# A nanobody against Rhodococcus uroporphyrin-III C-methyltransferase

A tryptophan in a loop of the target sits against the nanobody's CDR3, with a second tryptophan alongside. The target is uroporphyrin-III C-methyltransferase from Rhodococcus, possibly just one domain of it, and the site runs from these loops across to a helix that meets the nanobody's framework. Every structure and outcome here is computed, so binding is predicted by a model and never measured.

Target sequence: MGPIELVRAYDARGTKKTSPTFLVDRLWPRGIAKADLDCDAWIKEVAPSTQLRTWFGHQADRFPEFRTRYLQELDTNRAAAQPIVEAARNGTVVLLYSAKDLEHNQAVVLREWISNQF

Starting nanobody: QVQLQESGGGLVQPGGSLRLSCAASGDLSDIDFEGWYRQAPGHQRELVAVKFYKGLEVYTESVKGRFTISRDNARKMVYLQMNSLKPEDTAVYYCNAPTFESVGGEAYSDDYWGQGTQVTVSS

Predicted structure:
């Protein structure tokens, strides 16, 4: 499989993608028009459930439990991630996310999960 | 609102071909991309093929080179051409069409599925 790159949507705004690119937030990033975010799809169904996201609340001390629960959600809804998994099989993939914390967010966990599918 | 209806399933011998169709109706301007999934008894639904609006096509490994997704915009149809069919392709095939809509600066996406069409490949 190719590399899975994580890029904040706000850093990708106004740039042209060079590989398959997917937004993996449940909510569209505030202040970014569709035309300003060059991606192949918004795959919101791959994002953590609303309940899990709200519980996590961007609290870094909750990240270990968040990771465990999100991995379980991904395992029970594998179909949502499959377009990204198959794109990653063929080369580099970019995951866009809006969280400010670069280390404790759902995209980090999703990259881990996708990598384990190979 | 989007409504999807699959057709074209049936019984076929190994090595045969089928063409599945997905007819879309309703507010089609919001469809973001289209895909085909399948589900065999006792298994989770799995991806077959997706065609994104910017032209990227993604296939699951087991169908590469045998299946082709395509779209006829004039007829509002999405197709799955299935060649060199194998018994392991036996499943119910579902059409999927997520939407993207922007209203008043807010973005929305809904996920729509058809009812499925049975494909049976018997030896």
């Amino acid at each position: 499989m190719g590399p899975i790159e994580l890029v904040r949507a706000y850093d990708a705004r106004g740039t042209k993608k060079t590989s398959p690119t997917f937004l993996v937030d449940r909510l569209w990033p505030r202040g970014i028009a569709k035309a300003d975010l060059d991606c192949d799809a918004w795959i919101k169904e791959v994002a953590p459930s609303t309940q899990l996201r709200t519980w996590f609340g961007h609290q870094a001390d909750r990240f270990p439990e968040f990771r465990t629960r999100y991995l379980q959600e991904l395992d029970t809804n594998r179909a949502a991630a499959q377009p990204i998994v198959e794109a990653a099989r063929n080369g580099t993939v970019v995951l866009l996310y809006s969280a400010k914390d670069l280390e404790h967010n759902q995209a980090v966990v999703l990259r881990e999960w996708i990598s384990n599918q190979f | 609102q989007v409504q999807l209806q699959e057709s074209g399933g049936g019984l076929v011998q190994p090595g045969g071909s089928l063409r599945l169709s997905c007819a879309a109706s309703g507010d089609l301007s919001d469809i973001d991309f289209e895909g085909w999934y399948r589900q065999a008894p006792g298994h989770q639904r799995e991806l077959v093929a997706v065609k994104f609006y910017k032209g990227l096509e993604v296939y699951t490994e087991s169908v590469k080179g045998r299946f082709t997704i395509s779209r006829d915009n004039a007829r509002k149809m999405v197709y799955l051409q299935m060649n060199s069919l194998k018994p392991e392709d036996t499943a119910v095939y579902y059409c999927n069409a997520p939407t993207f809509e922007s209203v008043g600066g807010e973005a929305y996406s809904d996920d729509y599925w058809g009812q499925g069409t049975q494909v049976t490949v018997s030896s």

Residues are numbered sequentially along each chain, without an antibody numbering scheme. All substitutions are in the nanobody. Each mutant is built on and compared with the working design, the best one so far.

## 1. F33I and L56N

Phe33 in CDR1 rests on the target's Ala41, while Leu56 in CDR2 lies against the target's Pro20 and Asp40. Changing them together to isoleucine and asparagine is predicted to impair binding severely.

The mutant has no reliable docked arrangement, so we cannot read its contacts. It gives up an aromatic ring and makes a nonpolar side chain polar, and this result cannot apportion the blame.

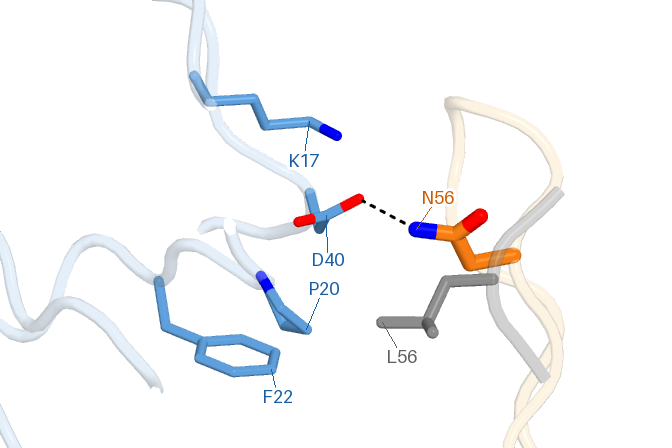
L56N near the target's Lys17, Pro20, Phe22 and Asp40, with the old side chain in gray, the new one in orange and target residues in blue. Only one of the repeated predictions is pictured each time, with dashes for its possible hydrogen bonds; the description keeps to bonds found in a majority of the models.

## 2. L56F

Here only Leu56 changes, presenting phenylalanine to the target's Pro20 and Asp40. Predicted affinity decreases.

The ring keeps Pro20 but leaves Asp40, and the nanobody's Leu47 comes off the target's Pro83. A broad, rigid ring probably fits less well than leucine and disturbs the seating of the surrounding surface.

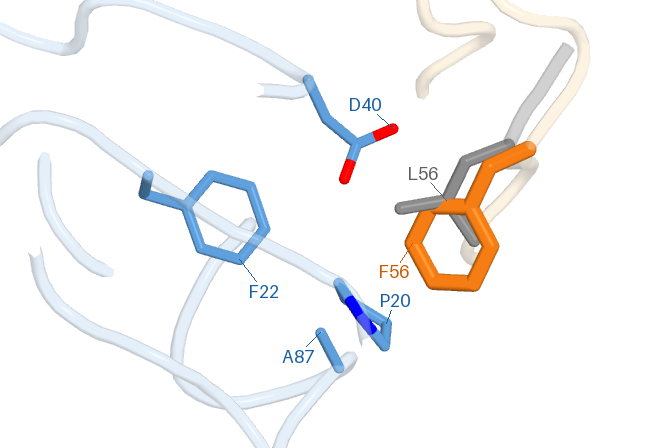
L56F with the target's Pro20, Phe22, Asp40 and Ala87.

## 3. L56G

Glycine removes the side chain that Leu56 lays against the target's Pro20 and Asp40. Predicted binding is much weaker.

The model cannot place this mutant with confidence. Leucine's nonpolar cover over the proline ring seems important, although glycine may also loosen CDR2.

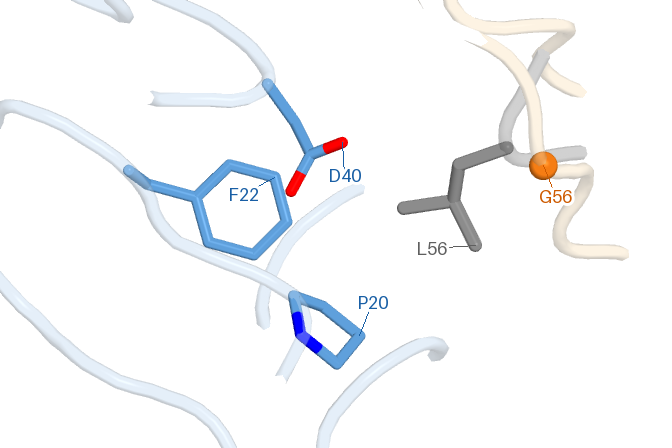
L56G with the target's Pro20, Phe22 and Asp40.

## 4. D32S and A107G

Asp32 in CDR1 only grazes the target's Lys34, Ala41 and Trp42, whereas Ala107 in CDR3 nestles against the target's Trp28 and Trp42. The pair of substitutions is expected to hurt.

The nanobody shifts on the target. Ser32 makes only marginal contact, and Gly107 leaves both tryptophans. The nanobody's Phe33 moves from Ala41 to Pro83, and its Leu47 loses a backbone hydrogen bond to Gln82. A more flexible CDR3 lacking alanine's methyl group could explain this, but neither substitution is isolated.

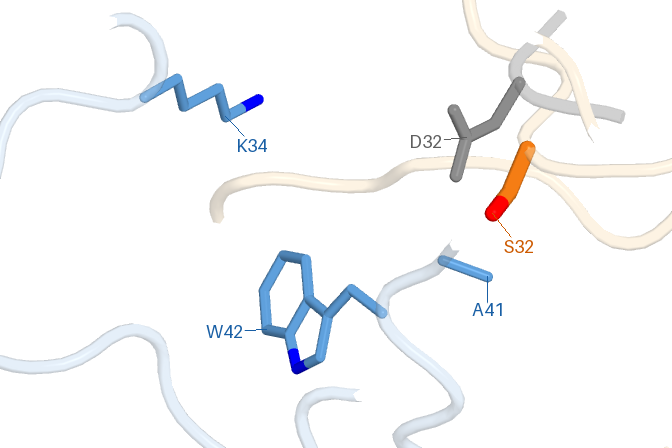
D32S with the target's Lys34, Ala41 and Trp42.

## 5. S109V

Ser109 in CDR3 touches the target's Trp42 and Lys44 and hydrogen-bonds to Lys44 through its backbone. Valine here is expected to reduce affinity sharply.

No trustworthy pose emerges. Valine branches right next to the main chain, and my guess is that it crowds the close approach that the backbone bond requires.

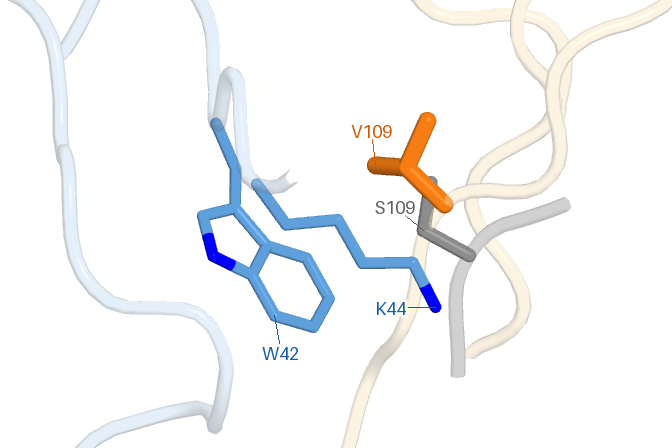
S109V with the target's Trp42 and Lys44.

## 6. P98Y

Pro98 in CDR3 has no consistent contact with the target. Replacing it with tyrosine is predicted to improve binding, and this mutant becomes the working design.

Tyr98 reaches the target's Glu45. CDR1 also engages more closely: Asp32 settles on the target's Ala41 and hydrogen-bonds to the backbone of Trp42, while Phe33 picks up the target's Ile43. The ring probably fills unused space, and removing proline's backbone constraint may help the neighboring loops settle.

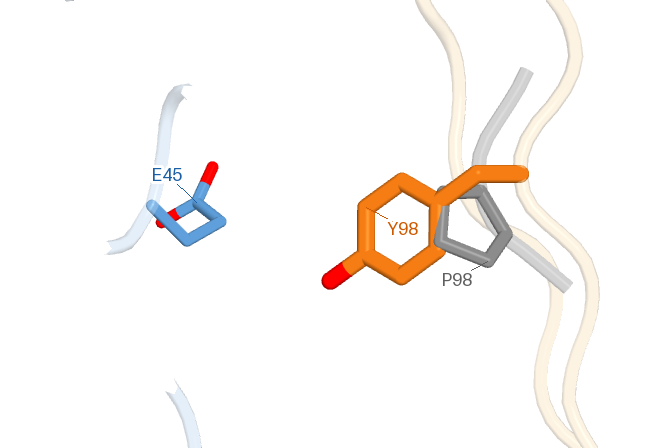
P98Y with the target's Glu45.

## 7. Y108D

Tyr108 in CDR3 just brushes the target's Trp42. With aspartate in its place, predicted binding is weaker.

Asp108 forms a salt bridge with the target's Lys44, but the CDR1 contacts that arrived with Tyr98 disappear. An exposed ion pair often earns little because both charges are already well solvated, and the tyrosine may have been supporting the nanobody's own loops.

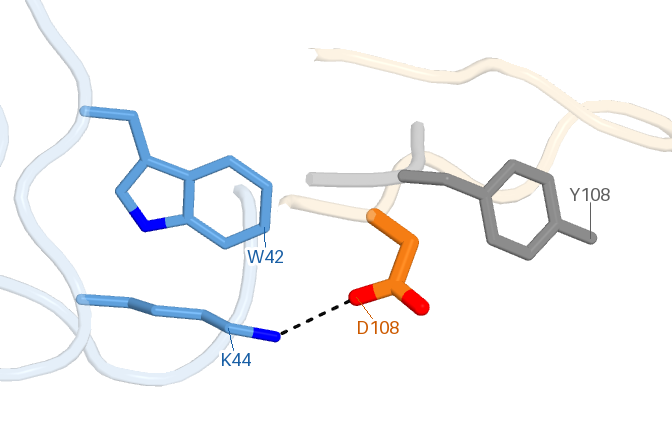
Y108D with the target's Trp42 and Lys44.

## 8. L56F

In the design carrying Tyr98, Leu56 rests on the target's Pro20. Phenylalanine in this background is expected to reduce affinity.

The ring touches Pro20 and Ala87, and the nanobody's Lys54 gains a hydrogen bond to the backbone of the target's Cys39. Yet Asp32 leaves the target's Ala41, Tyr98 leaves Glu45, and Phe100 loses its backbone bond to Lys34. As before, accommodating the ring seems to cost contacts elsewhere.

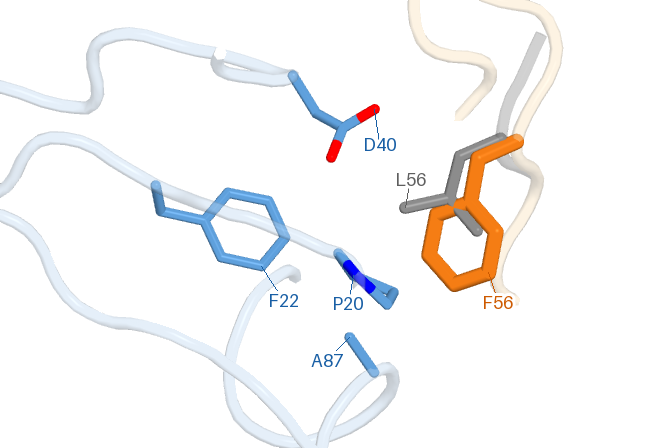
L56F with the target's Pro20, Phe22, Asp40 and Ala87.

## 9. F33L

Phe33 now spans the target's Ala41 and Ile43. On changing it to leucine, predicted affinity decreases steeply.

Leu33 scarcely reaches Ala41 and misses Ile43. Neighboring Asp32 trades its contacts with Ala41 and Trp42 for a salt bridge to the target's Lys34, and Phe100 loses its backbone bond to that lysine. Hydrophobicity alone appears insufficient here, and the reach and flat face of a ring probably matter.

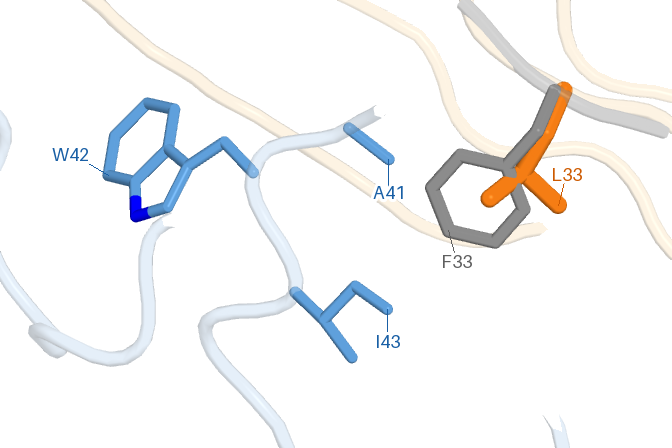
F33L with the target's Ala41, Trp42 and Ile43.

## 10. S109R

Arginine replaces Ser109, which lies against the target's Trp42 and is backbone-bonded to Lys44. Predicted binding is essentially unchanged, so the working design keeps serine.

Arg109 preserves the bond to Lys44, stays on Trp42 and adds a hydrogen bond to the tryptophan's backbone. The loss of the CDR1 contacts gained with Tyr98 may offset this. Since a long side chain is tolerated, valine's problem is more likely early branching than size.

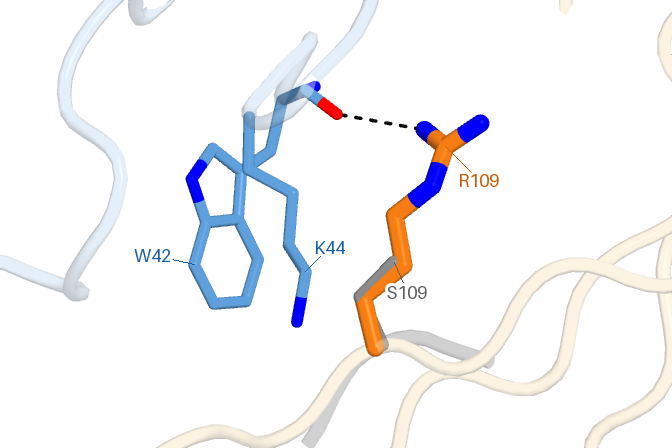
S109R with the target's Trp42 and Lys44.

## 11. V58W

Val58 in CDR2 sits against Glu86 and Ala87 on the target's helix. Tryptophan at this position is predicted to impair binding greatly.

The model finds no convincing complex. A helix backbone offers little give, so an indole in a space suited to valine probably holds the two surfaces apart.

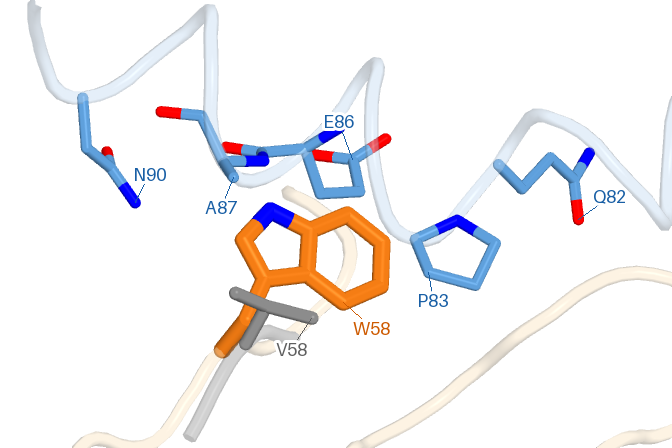
V58W superimposed on the working design's pose, with the target's Gln82, Pro83, Glu86, Ala87 and Asn90.

## 12. L56N

Leu56, lying on the target's Pro20, becomes asparagine, this time with no accompanying substitution. The change is expected to hurt badly.

Docking is again uncertain. Asparagine is close to leucine in size, but a proline ring offers its amide no hydrogen-bond partner. This substitution could by itself account for the first mutant's result, though that does not clear F33I.

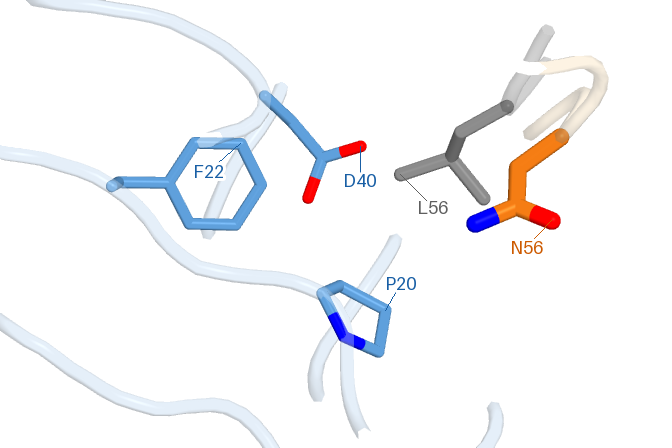
L56N with the target's Pro20, Phe22 and Asp40.

## 13. F52L

Phe52 in CDR2 contacts the target's Phe22, Asp40 and Ala41. Predicted binding is far weaker with leucine.

Leu52 still touches Phe22 and Asp40 but loses Ala41, and the CDR1 contacts gained with Tyr98 go too. The phenyl ring probably both pairs with the target's Phe22 and braces CDR1 against the adjacent loop.

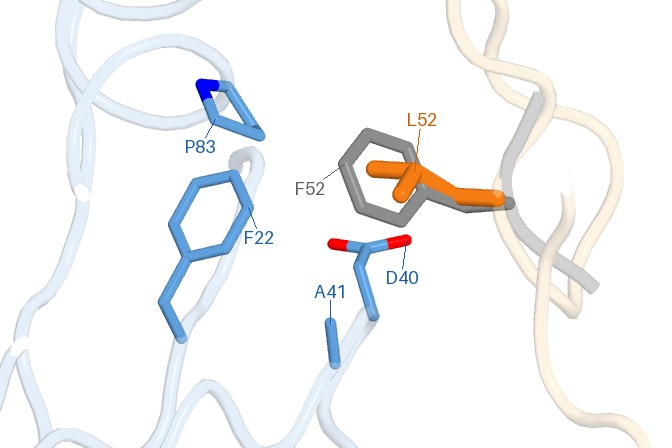
F52L with the target's Phe22, Asp40, Ala41 and Pro83.

## 14. F100W

Phe100 in CDR3 fits among the target's Trp28, Lys34 and Trp42, with a backbone hydrogen bond to Lys34. Enlarging it to tryptophan is expected to reduce affinity.

Trp100 touches the same residues but loses the hydrogen bond, and the nanobody's Phe33 slips off the target's Ile43. The larger ring may prop the loop slightly away from the surface.

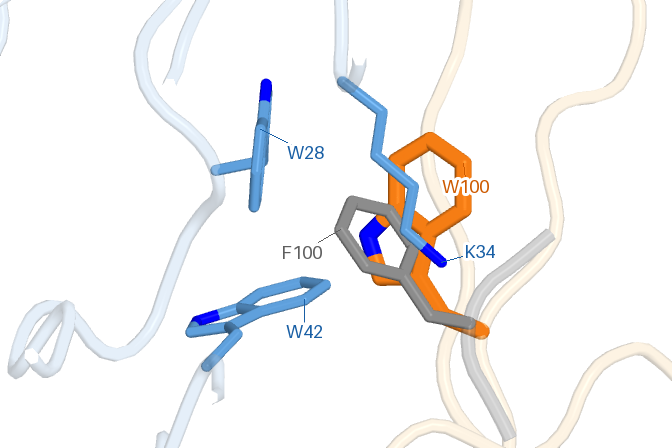
F100W with the target's Trp28, Lys34 and Trp42.

## 15. F33Y and F100L

Phe33, on the target's Ala41 and Ile43, becomes tyrosine, while Phe100, among the target's Trp28, Lys34 and Trp42, becomes leucine. Predicted affinity increases, and both substitutions join Tyr98 in the working design.

Each new residue keeps its predecessor's partners, including the backbone bond to Lys34, so the contacts do not explain the gain. Tyrosine preserves the ring at 33, and leucine may fit more easily beside the tryptophans, but we cannot credit either one alone.

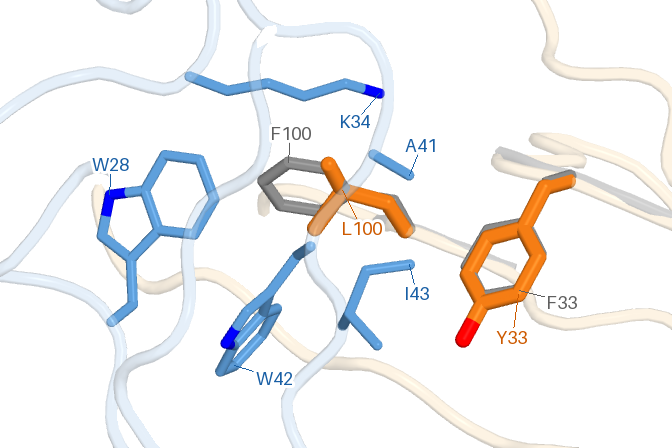
F100L and F33Y with the target's Trp28, Lys34, Ala41, Trp42 and Ile43.

## 16. A107P

Ala107 now leans on the target's Trp28. Proline here is expected to enhance affinity, and the substitution is kept.

Pro107 retains Trp28 and also reaches the target's Lys34. Proline rings sit well against aromatic faces, and the restricted backbone may hold CDR3 nearer its bound shape. That would agree with the result for the mutant containing Gly107, although Asp32 also changed there.

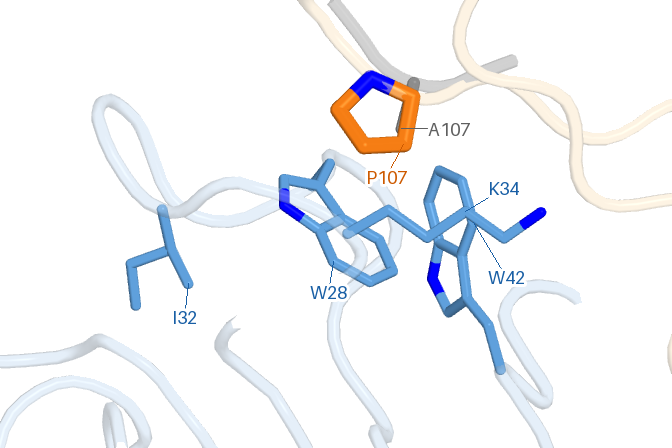
A107P with the target's Trp28, Ile32, Lys34 and Trp42.

## What this target wants from a binder

The best design carries F33Y, P98Y, F100L and A107P. Its interface is modelled with confidence, and its predicted binding is much stronger than that of the starting nanobody.

Final nanobody: QVQLQESGGGLVQPGGSLRLSCAASGDLSDIDYEGWYRQAPGHQRELVAVKFYKGLEVYTESVKGRFTISRDNARKMVYLQMNSLKPEDTAVYYCNAYTLESVGGEPYSDDYWGQGTQVTVSS

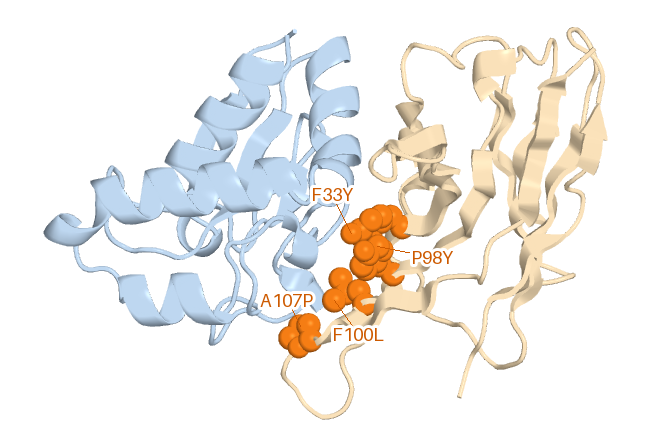
The final complex, with the target in pale blue, the nanobody in pale orange and the side chains that differ from the start as orange spheres.

The predictions favor aromatic rings at nanobody positions 33 and 52, covering the target's Ala41, Ile43 and Phe22, and a tyrosine at 98 that reaches its Glu45. Around the target's Trp28, Lys34 and Trp42, they favor compact nonpolar residues: proline at 107 and leucine at 100, the latter tested only alongside Tyr33. Position 109 accepts serine or arginine, both of which preserve the backbone bond to the target's Lys44.

Leucine is the preferred cover at 56 for the target's Pro20, and valine suits 58 against the helix. The framework completes the modelled interface, with Tyr37, Gln44, Leu47, Glu61 and Lys64 lining that helix, though none of them is varied here.

The predictions argue against extra bulk at 56, 58 and 100, glycine or asparagine at 56, leucine in place of the rings at 33 and 52, and valine at 109. They also discourage trading Tyr108 for a salt bridge, since a new contact seems to help only when the rest of the interface stays seated.